A nanobody on a KaiB-family protein: side chains and the surface they meet

This binding site asks one small surface to be treated in several ways at once. A greasy patch lies beside arginines, acidic groups sit close by, and a neighboring loop offers backbone groups that need polar partners. A binder has to cover the grease without stranding a charge or leaving a polar group unpaired. The target is a circadian clock KaiB family protein from an Actinomycetota bacterium, and the binder is a nanobody, a single antibody domain that makes contact through its CDR loops. Every structure and every binding outcome on this page is computed; none has been measured.

Target sequence: MNVGDEMATYSYRIYVVANRPSSRAALDNLRALCEASVPGDYELEVVDVLHQPDRAEVARIMVTPTVVKLAPLPRRRVIGDLSDRRLAAIALDLFGHEDEATRGGMR
Starting nanobody sequence: QVQLQESGGGLVQAGGSLRLSCKASGITLSDYTTTWYRQAPGKERELVALINIYGGTRTVDSVKGRFTISRDNVQNTVYLEMNNLKPEDTAVYYCNANDYDLRERYWGQGTQVTVSS

Folding the sequences together gives this model.
Amino acid sequence: MNVGDEMATYSYRIYVVANRPSSRAALDNLRALCEASVPGDYELEVVDVLHQPDRAEVARIMVTPTVVKLAPLPRRRVIGDLSDRRLAAIALDLFGHEDEATRGGMR
Amino acid sequence: QVQLQESGGGLVQAGGSLRLSCKASGITLSDYTTTWYRQAPGKERELVALINIYGGTRTVDSVKGRFTISRDNVQNTVYLEMNNLKPEDTAVYYCNANDYDLRERYWGQGTQVTVSS
Repeated sequence: MNVGDEMATYSYRIYVVANRPSSRAALDNLRALCEASVPGDYELEVVDVLHQPDRAEVARIMVTPTVVKLAPLPRRRVIGDLSDRRLAAIALDLFGHEDEATRGGMR
Repeated sequence: QVQLQESGGGLVQAGGSLRLSCKASGITLSDYTTTWYRQAPGKERELVALINIYGGTRTVDSVKGRFTISRDNVQNTVYLEMNNLKPEDTAVYYCNANDYDLRERYWGQGTQVTVSS
């Protein structure tokens, strides 16, 4: 009961080339989105594609930064620095629960 | 000076309803993620519900369907509508406003909710 509840419900991975401004922006934007919507219930993993190219290749990452939502399903993928935070929140399922009423009507 | 003022707490019988208010001054709540937390004696403070800057809401499973969070931007107030209250909902309820970019976090003083059986 208790041990399983300490695992994060939301899991994201961001593929970057370290020290690029767009990579730093994407990571900061992703953290801001998670803190706005799922504080205390998310985990983020950073993958530097130069240090771990095999992981990027397996995931078919063609452009950095790329953000992938790993959990809960469905998986999501967003390319870019997440500068439009509202659109990124929608694309990464971080907008909020009122989205359930409109999930079938796109946007 | 930033201030969050909770109100609306009190004693209510099980099955009853309360509406908590968190009125802010010194900040505009629509620019902050506003979260209701609660803390029962001897327990850790726990998140109950939040409303984010996009207008999206999130409610924990234990109160889902019974509690609803909302924001009134004209009154600069966030509400927690609590229905079908149970004795286990007894706690001090706190309002929190958080802005990640500015590293700002504000807390209210708390309002007591007591649900008698």

Numbering runs sequentially along each chain. In the starting model, the binder's Tyr54 (CDR2) covers the target's Leu33, Ala89 and Phe95 and the flanks of its Arg85 and Arg86. Binder Leu50 rests on target Ser37 and Pro39, while Asn52 hydrogen-bonds to Ser37 and to the backbone of Phe95. The backbone of Thr57 pairs with that of target His97, and Arg58 lies against Val38. From CDR3, Tyr100 hydrogen-bonds to target Asp28 and lies over Arg31, Ala32 and Glu35, while Asp101 forms a salt bridge with Arg85 despite having Asp28 nearby. Each mutant below is compared with the current lead, which at first is this starting design.

The first mutant carries T33S/Y54W. The effect of T33S/Y54W on binding is predicted to be strongly negative, so the starting design remains the lead. Thr33 hydrogen-bonds to the backbone of target Ala36 and touches its side chain; Tyr54 covers the greasy patch. The mutant has no reliable modelled placement, so its new contacts are unknown. Serine keeps a hydroxyl and tryptophan keeps an aromatic ring, and the old contacts do not explain the result.

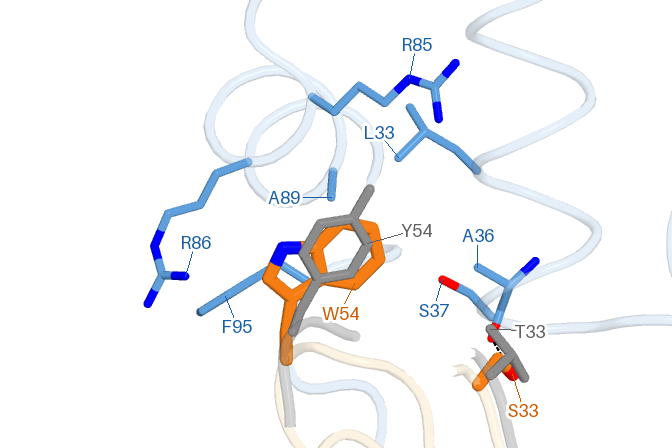
Close-up of Y54W and T33S near target residues Leu33, Ala36, Arg85, Arg86 and Phe95, with the old side chains in gray, the new ones in orange and the target's residues in blue. Here and below, any dashes link polar atoms that lie close in one sampled model; the description keeps to bonds found in a majority of the models.

The next mutant carries Y54L/R58L. The sequence containing Y54L/R58L is predicted to bind the target much more loosely, and the lead is unchanged. Tyr54 spans target Leu33, Phe95 and the two arginines, and Arg58 lies on Val38. The model cannot place the mutant with confidence. Leucine is greasy but has no aromatic ring to lay across that patch, which may contribute; the share owed to R58L is unknown.

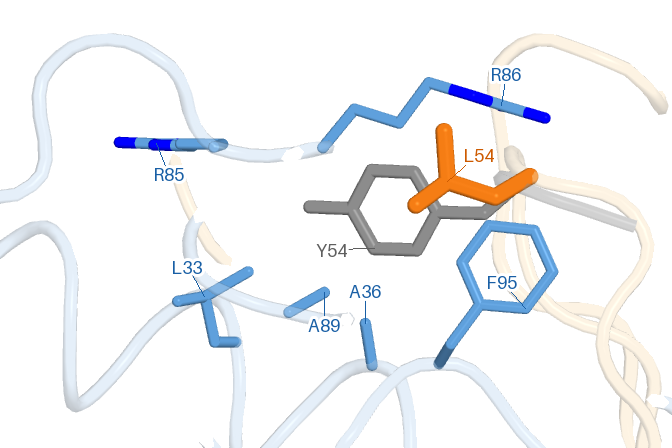
Close-up of Y54L, laid onto the earlier design's pose, with target residues Leu33, Arg85, Arg86, Ala89 and Phe95.

Another mutant combines Y54W/G56R/T57N. Y54W/G56R/T57N, applied to this binder, yields a far looser binder of the target by prediction, and the starting design stays in the lead. Gly56 only grazes target Phe95, Gly96 and Glu98, and Thr57 pairs with His97 through its backbone. No dependable pose emerges for the mutant. A long arginine in place of a glycine this close to the target may be hard to fit, though the three substitutions cannot be separated.

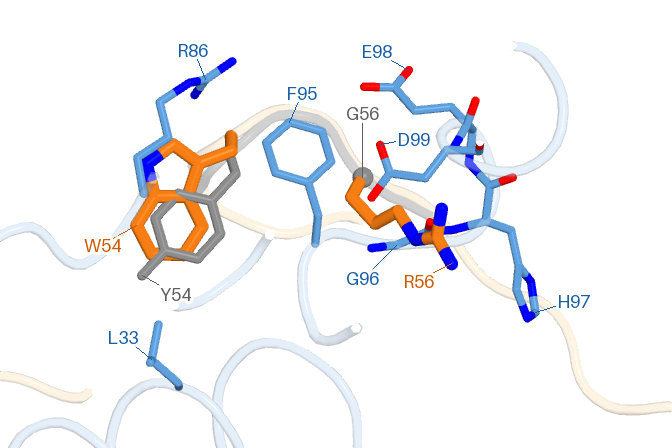
Close-up of Y54W and G56R, laid onto the earlier design's pose, with target residues Leu33, Arg86, Phe95, Gly96 and Glu98.

Next come L50D/G55R/Y100K together. The L50D/G55R/Y100K mutant should bind the target much less tightly than the current lead, according to the prediction, and is not carried forward. Leu50 sits on target Ser37 and Pro39, Gly55 is only just within reach of Glu98, and Tyr100 spans Arg31, Ala32 and Glu35 while bonding to Asp28. The mutant's own contacts cannot be read, as its placement is uncertain. One plausible cost is the charge that L50D sets against Pro39.

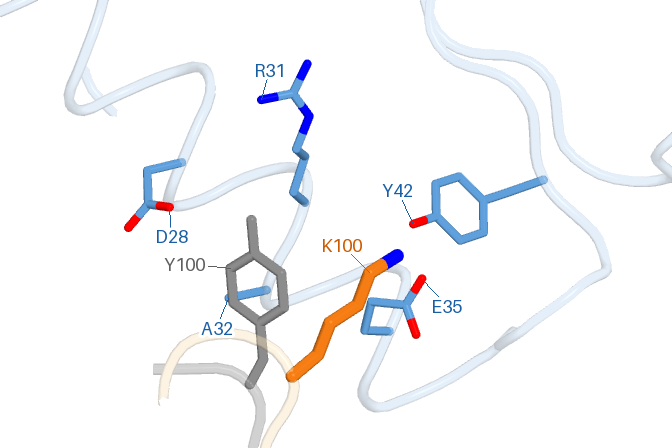
Close-up of Y100K, laid onto the earlier design's pose, with target residues Asp28, Arg31, Ala32 and Glu35.

The following mutant carries D31S/Y54W. D31S/Y54W on the target: probable improvement, as predicted, and a plain one. Both substitutions are carried forward in the new lead. Trp54 keeps all of Tyr54's neighbors and also reaches target Ala36, while binder Leu47 now touches Pro39. The larger aromatic surface plausibly helps. Residue 31 has no steady target contact before or after, so the contacts do not show what D31S contributes.

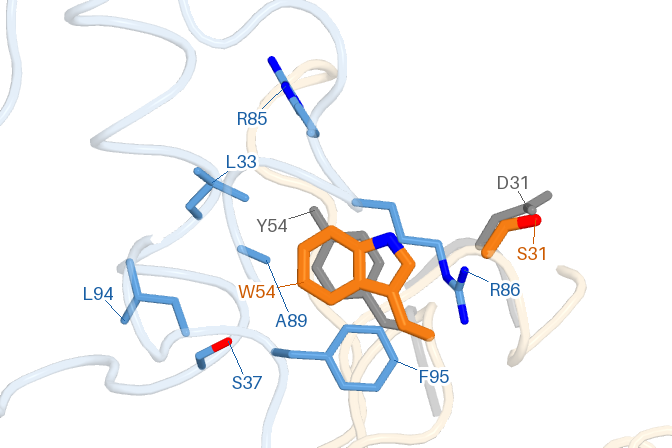
Close-up of Y54W and D31S with target residues Leu33, Arg85, Arg86, Ala89 and Phe95.

On this lead, a mutant carries N52W/Y100Q. The effect of N52W/Y100Q on binding is predicted to be strongly negative, and the lead stands. Asn52 touches target Ala36 and hydrogen-bonds to Ser37 and the backbone of Phe95; Tyr100 still spans Arg31, Ala32 and Glu35 and bonds to Asp28. The mutant's pose is too uncertain to show what replaces these contacts. Glutamine is polar but lacks tyrosine's ring, a likely loss over Ala32, and the bulk of Trp52 may add to it.

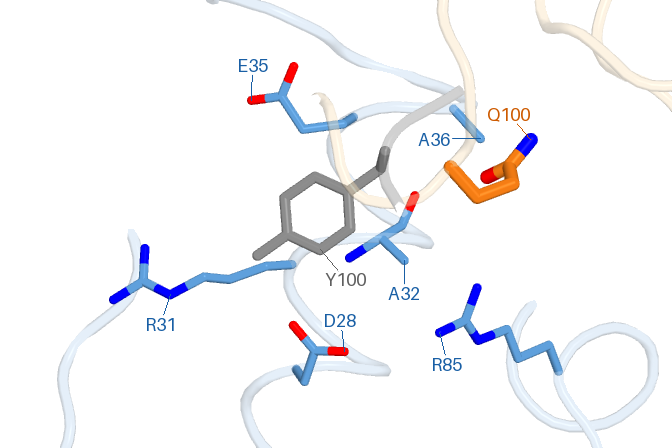
Close-up of Y100Q, laid onto the earlier design's pose, with target residues Asp28, Arg31, Ala32 and Glu35.

G55L/R58Q is tried next. The sequence containing G55L/R58Q is predicted to bind the target much more loosely and is set aside. In the current lead, Gly55 has no steady target contact, whereas Arg58 lies on Val38 and forms a salt bridge with target Asp41. Where the mutant would sit is unclear. Glutamine has no charge with which to keep that salt bridge, a probable part of the loss, but G55L may also matter.

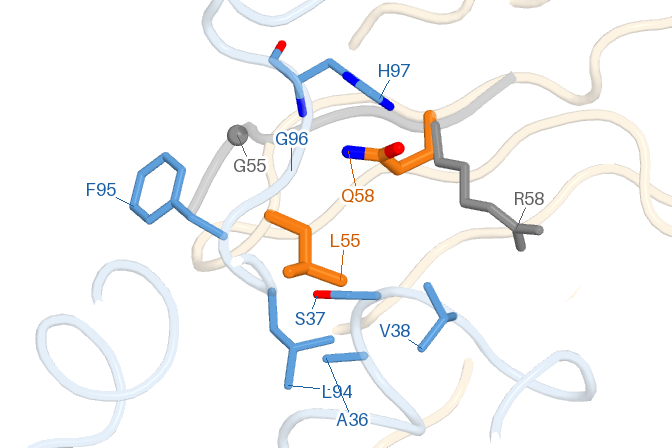
Close-up of R58Q and G55L, laid onto the earlier design's pose, with target residues Val38, Phe95, Gly96 and His97.

A further mutant combines T33S/G55L/D101Y. T33S/G55L/D101Y, applied to this binder, is predicted to yield a looser binder of the target, by a plain margin, so the lead is kept. Here the pose is readable, though shifted. Ser33 touches Ala36 and hydrogen-bonds to its backbone, and Leu55 has no steady contact. Tyr101 hydrogen-bonds to target Asn29 and Arg85 and lies on Ala32, but the salt bridge from Asp101 to Arg85 is gone, as is Leu47's contact with Pro39. Losing the charge pair may outweigh what the tyrosine gains.

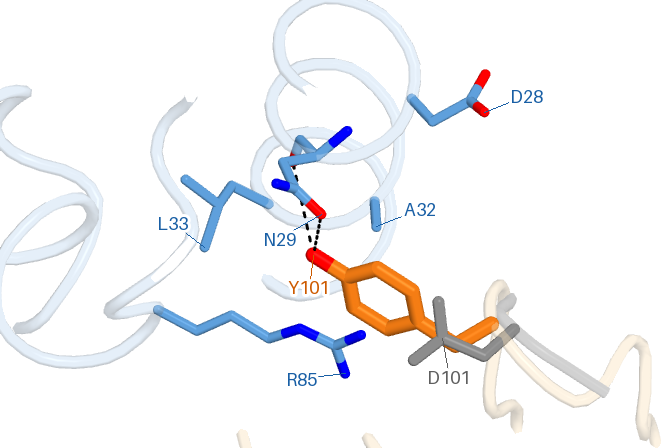
Close-up of D101Y with target residues Asp28, Asn29, Ala32 and Arg85.

Then comes G56S/T57I. The G56S/T57I mutant should bind the target much less tightly than the current lead, in the model's estimate, and neither substitution is kept. Gly56 lies at the edge of target Phe95, Gly96 and His97, and Thr57 holds His97 backbone to backbone. The mutant's position cannot be trusted. Isoleucine still has a backbone that could pair, so the known contacts leave the size of this drop unexplained.

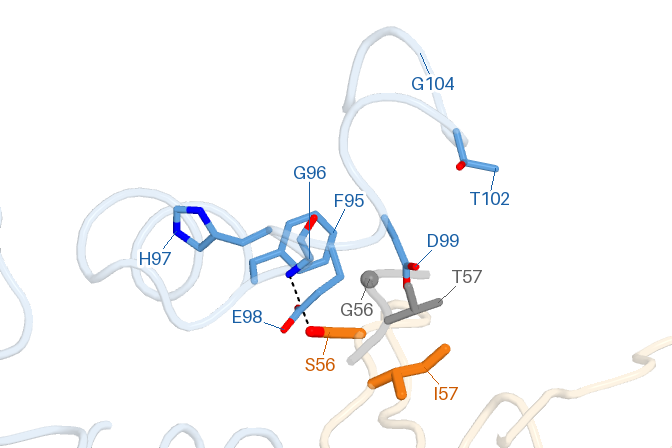
Close-up of G56S and T57I with target residues Phe95, Gly96, His97 and Glu98.

The next mutant carries G55N/T57L/D99N. G55N/T57L/D99N on the target: probable improvement, again a prediction and a plain one. All three substitutions enter the new lead. Leu57 keeps the backbone pairing with His97 and adds contact with the target's own Asp99. Binder residues Asn55 and Asn99 have no steady target contact, as was true of Gly55 and Asp99 before them. Thr33 regains its hydrogen bond to the backbone of Ala36. The added contacts fit the gain but do not divide the credit.

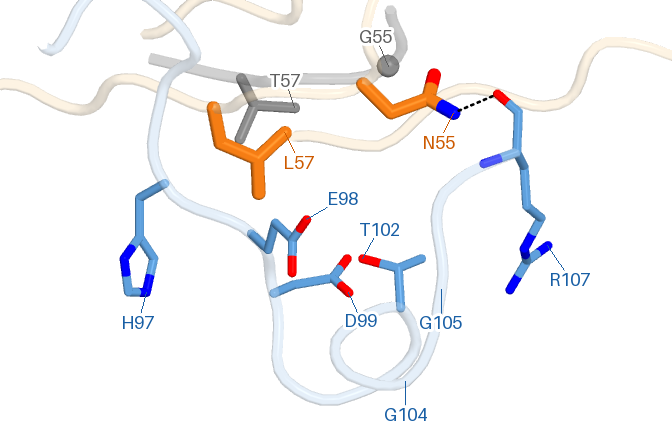
Close-up of T57L and G55N with target residues His97, Asp99, Thr102 and Gly104.

T33S/L57T follows, returning position 57 to its starting residue. The effect of T33S/L57T on binding is predicted to be positive, by a plain margin, and both substitutions are carried forward. Ser33 keeps Thr33's hydrogen bond to the backbone of Ala36 and its contact with that residue. Thr57 gives up the touch on target Asp99, but its side chain now hydrogen-bonds to the backbone of His97, alongside the backbone pairing already there. That extra polar contact is a reasonable source of the gain, although T33S is not tested apart from it.

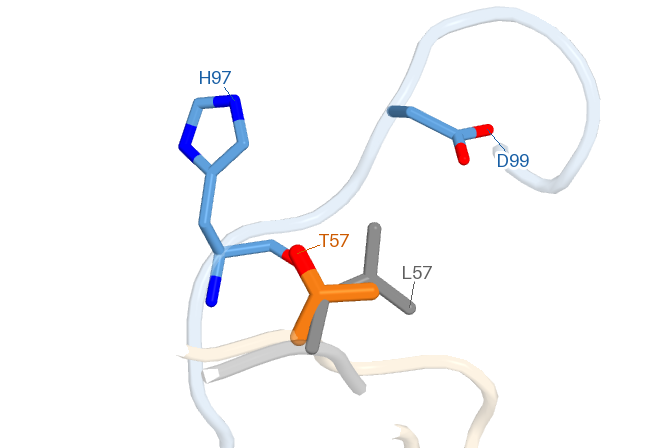
Close-up of L57T with target residues His97 and Asp99.

N52V/R103G is made on this lead. The sequence containing N52V/R103G is predicted to bind the target much more loosely, so the lead does not change. Asn52 hydrogen-bonds to Ser37 and to the backbone of Phe95; Arg103 is only marginally near target Asp28. The mutant has no settled pose. Valine's side chain cannot hydrogen-bond, which probably leaves those polar groups unsatisfied, while the effect of R103G is unresolved.

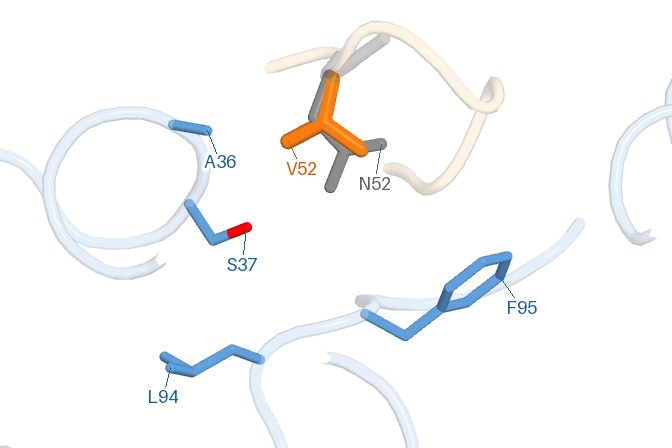
Close-up of N52V, laid onto the earlier design's pose, with target residues Ala36, Ser37, Leu94 and Phe95.

The next pair is T57I/R58I. T57I/R58I, applied to this binder, yields a far looser binder of the target by prediction, and is dropped. In the current lead Arg58 is busy: it hydrogen-bonds to target Tyr10 and to the backbone of Ser37 and Asp93, and it lies against Val38 and Gly96. Thr57 holds His97 through both backbone and side chain. The mutant cannot be placed reliably. Isoleucine's side chain can make none of these hydrogen bonds, a likely reason for the fall.

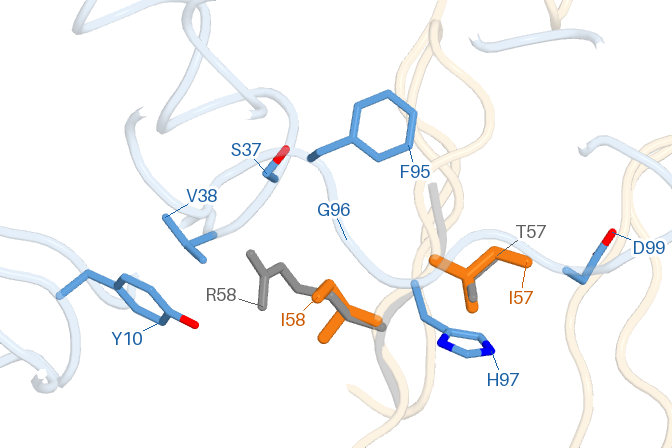
Close-up of R58I and T57I, laid onto the earlier design's pose, with target residues Tyr10, Ser37, Val38, Gly96 and His97.

D101E/R103E comes next. The D101E/R103E mutant should bind the target much less tightly than the current lead, the prediction says, and the lead is retained. Its pose can be read. Glu101 keeps the salt bridge with Arg85 and touches Ala32, while Glu103 has no steady contact. Tyr100, itself unchanged, loses its hydrogen bond to Asp28. The longer acid at 101 may disturb its neighbor, but that loss alone hardly accounts for so large a drop.

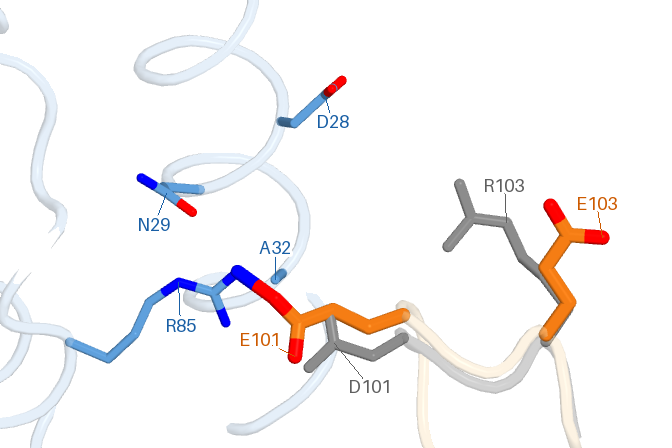
Close-up of D101E and R103E with target residues Asp28, Asn29, Ala32 and Arg85.

Another mutant carries T57H/R58H/Y100D. T57H/R58H/Y100D on the target: probable impairment, predicted to be large, and nothing is carried forward. The substitutions replace Thr57 at His97, Arg58 with its hydrogen bonds to Tyr10, Ser37 and Asp93, and Tyr100 over Arg31, Ala32 and Glu35. No firm pose shows what the new residues do. Y100D removes an aromatic ring and brings a negative charge near target Asp28 and Glu35, which is probably unfavorable.

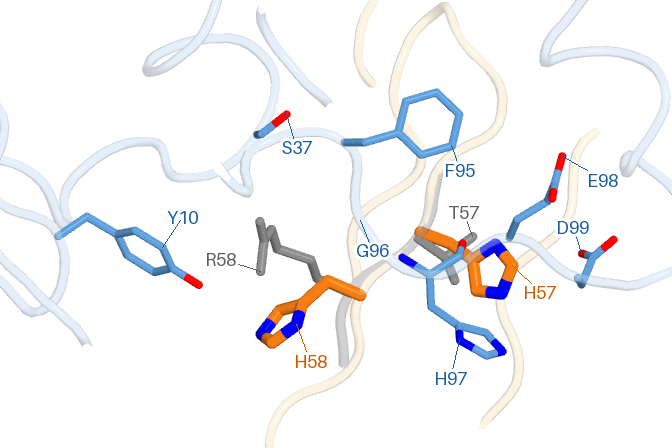
Close-up of R58H and T57H, laid onto the earlier design's pose, with target residues Tyr10, Ser37, Gly96 and His97.

G56T/D101A/R105K is the next combination. The effect of G56T/D101A/R105K on binding is predicted to be strongly negative, leaving the lead as it is. Gly56 skirts target Phe95, Gly96 and His97, Asp101 pairs with Arg85, and Arg105 forms a salt bridge with Glu35. The mutant's contacts remain unknown for want of a credible pose. Alanine cannot keep the salt bridge to Arg85, a plausible cost; lysine at 105 does retain its positive charge.

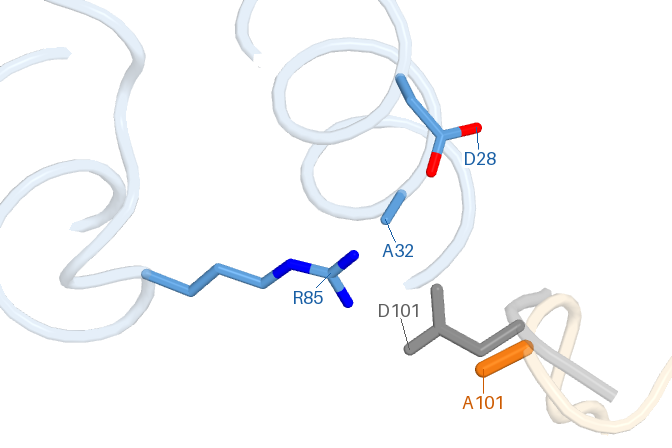
Close-up of D101A, laid onto the earlier design's pose, with target residues Asp28, Ala32 and Arg85.

N55R/T57N is also made on this lead. The sequence containing N55R/T57N is predicted to bind the target much more loosely and is not adopted. Asn55 now rests on target Thr102, and Thr57 holds His97 through backbone and side chain. The mutant's placement is unreliable. Arginine is much larger than asparagine and may not fit against Thr102, but asparagine at 57 is still polar, so its part in the loss is unclear.

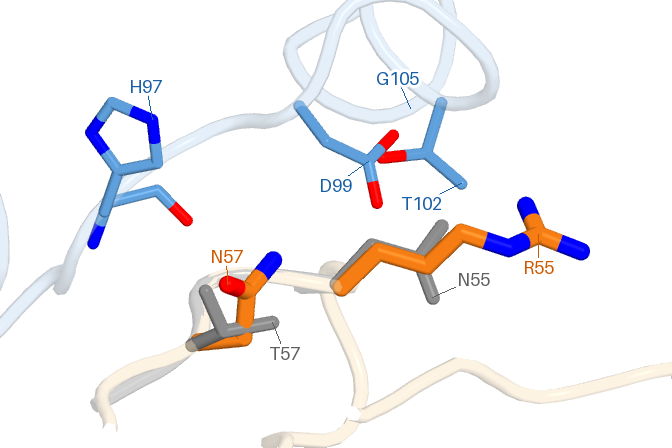
Close-up of T57N and N55R, laid onto the earlier design's pose, with target residues His97, Asp99 and Thr102.

The overall best is therefore the lead set by T33S/L57T. It differs from the starting design by D31S, T33S, Y54W, G55N and D99N, with threonine at 57 as at the outset, and it is predicted to bind far better than the start.

Final nanobody sequence: QVQLQESGGGLVQAGGSLRLSCKASGITLSSYSTTWYRQAPGKERELVALINIWNGTRTVDSVKGRFTISRDNVQNTVYLEMNNLKPEDTAVYYCNANNYDLRERYWGQGTQVTVSS

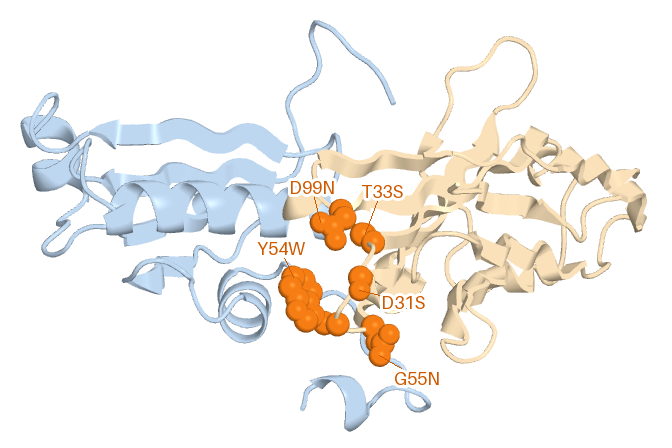
The whole final complex, with the target in pale blue, the binder in pale orange and the side chains that differ from the start as orange spheres.

What this target wants from a binder, as far as the predictions go, is a broad aromatic at 54, set over Leu33, Ala89 and Phe95 and between the arginines. Tryptophan is in the best design, yet it also appears in mutants that fail, so it does not rescue every combination. At 100 the predictions favor tyrosine, which joins a ring over Ala32 to a hydrogen bond with Asp28; lysine, glutamine and aspartate all appear in losing mutants.

Around these, polar side chains need to match their partners. Asn52 serves Ser37 and the backbone of Phe95, and neither tryptophan nor valine fares well there. Arg58 serves Tyr10 and the backbone of Ser37 and Asp93, and leucine, glutamine, isoleucine and histidine all sit in losing combinations. Threonine at 57 suits His97; leucine is tolerated in one improved design, while asparagine, isoleucine and histidine appear only in mutants that lose. A small hydroxyl residue at 33 suits the backbone of Ala36.

Charge matters by position. Aspartate at 101 faces Arg85, and tyrosine, glutamate and alanine there all accompany losses, so charge alone is not enough. Arg105 pairs with Glu35. A greasy residue at 50 fits Pro39, and a charge there is best avoided. Glycine at 56 is the safer choice, since arginine, serine and threonine all occur in losing mutants. At 55 asparagine is acceptable, while arginine and leucine are doubtful. Most of these substitutions were tested in company, so each preference is a lean in the predictions and not an isolated effect.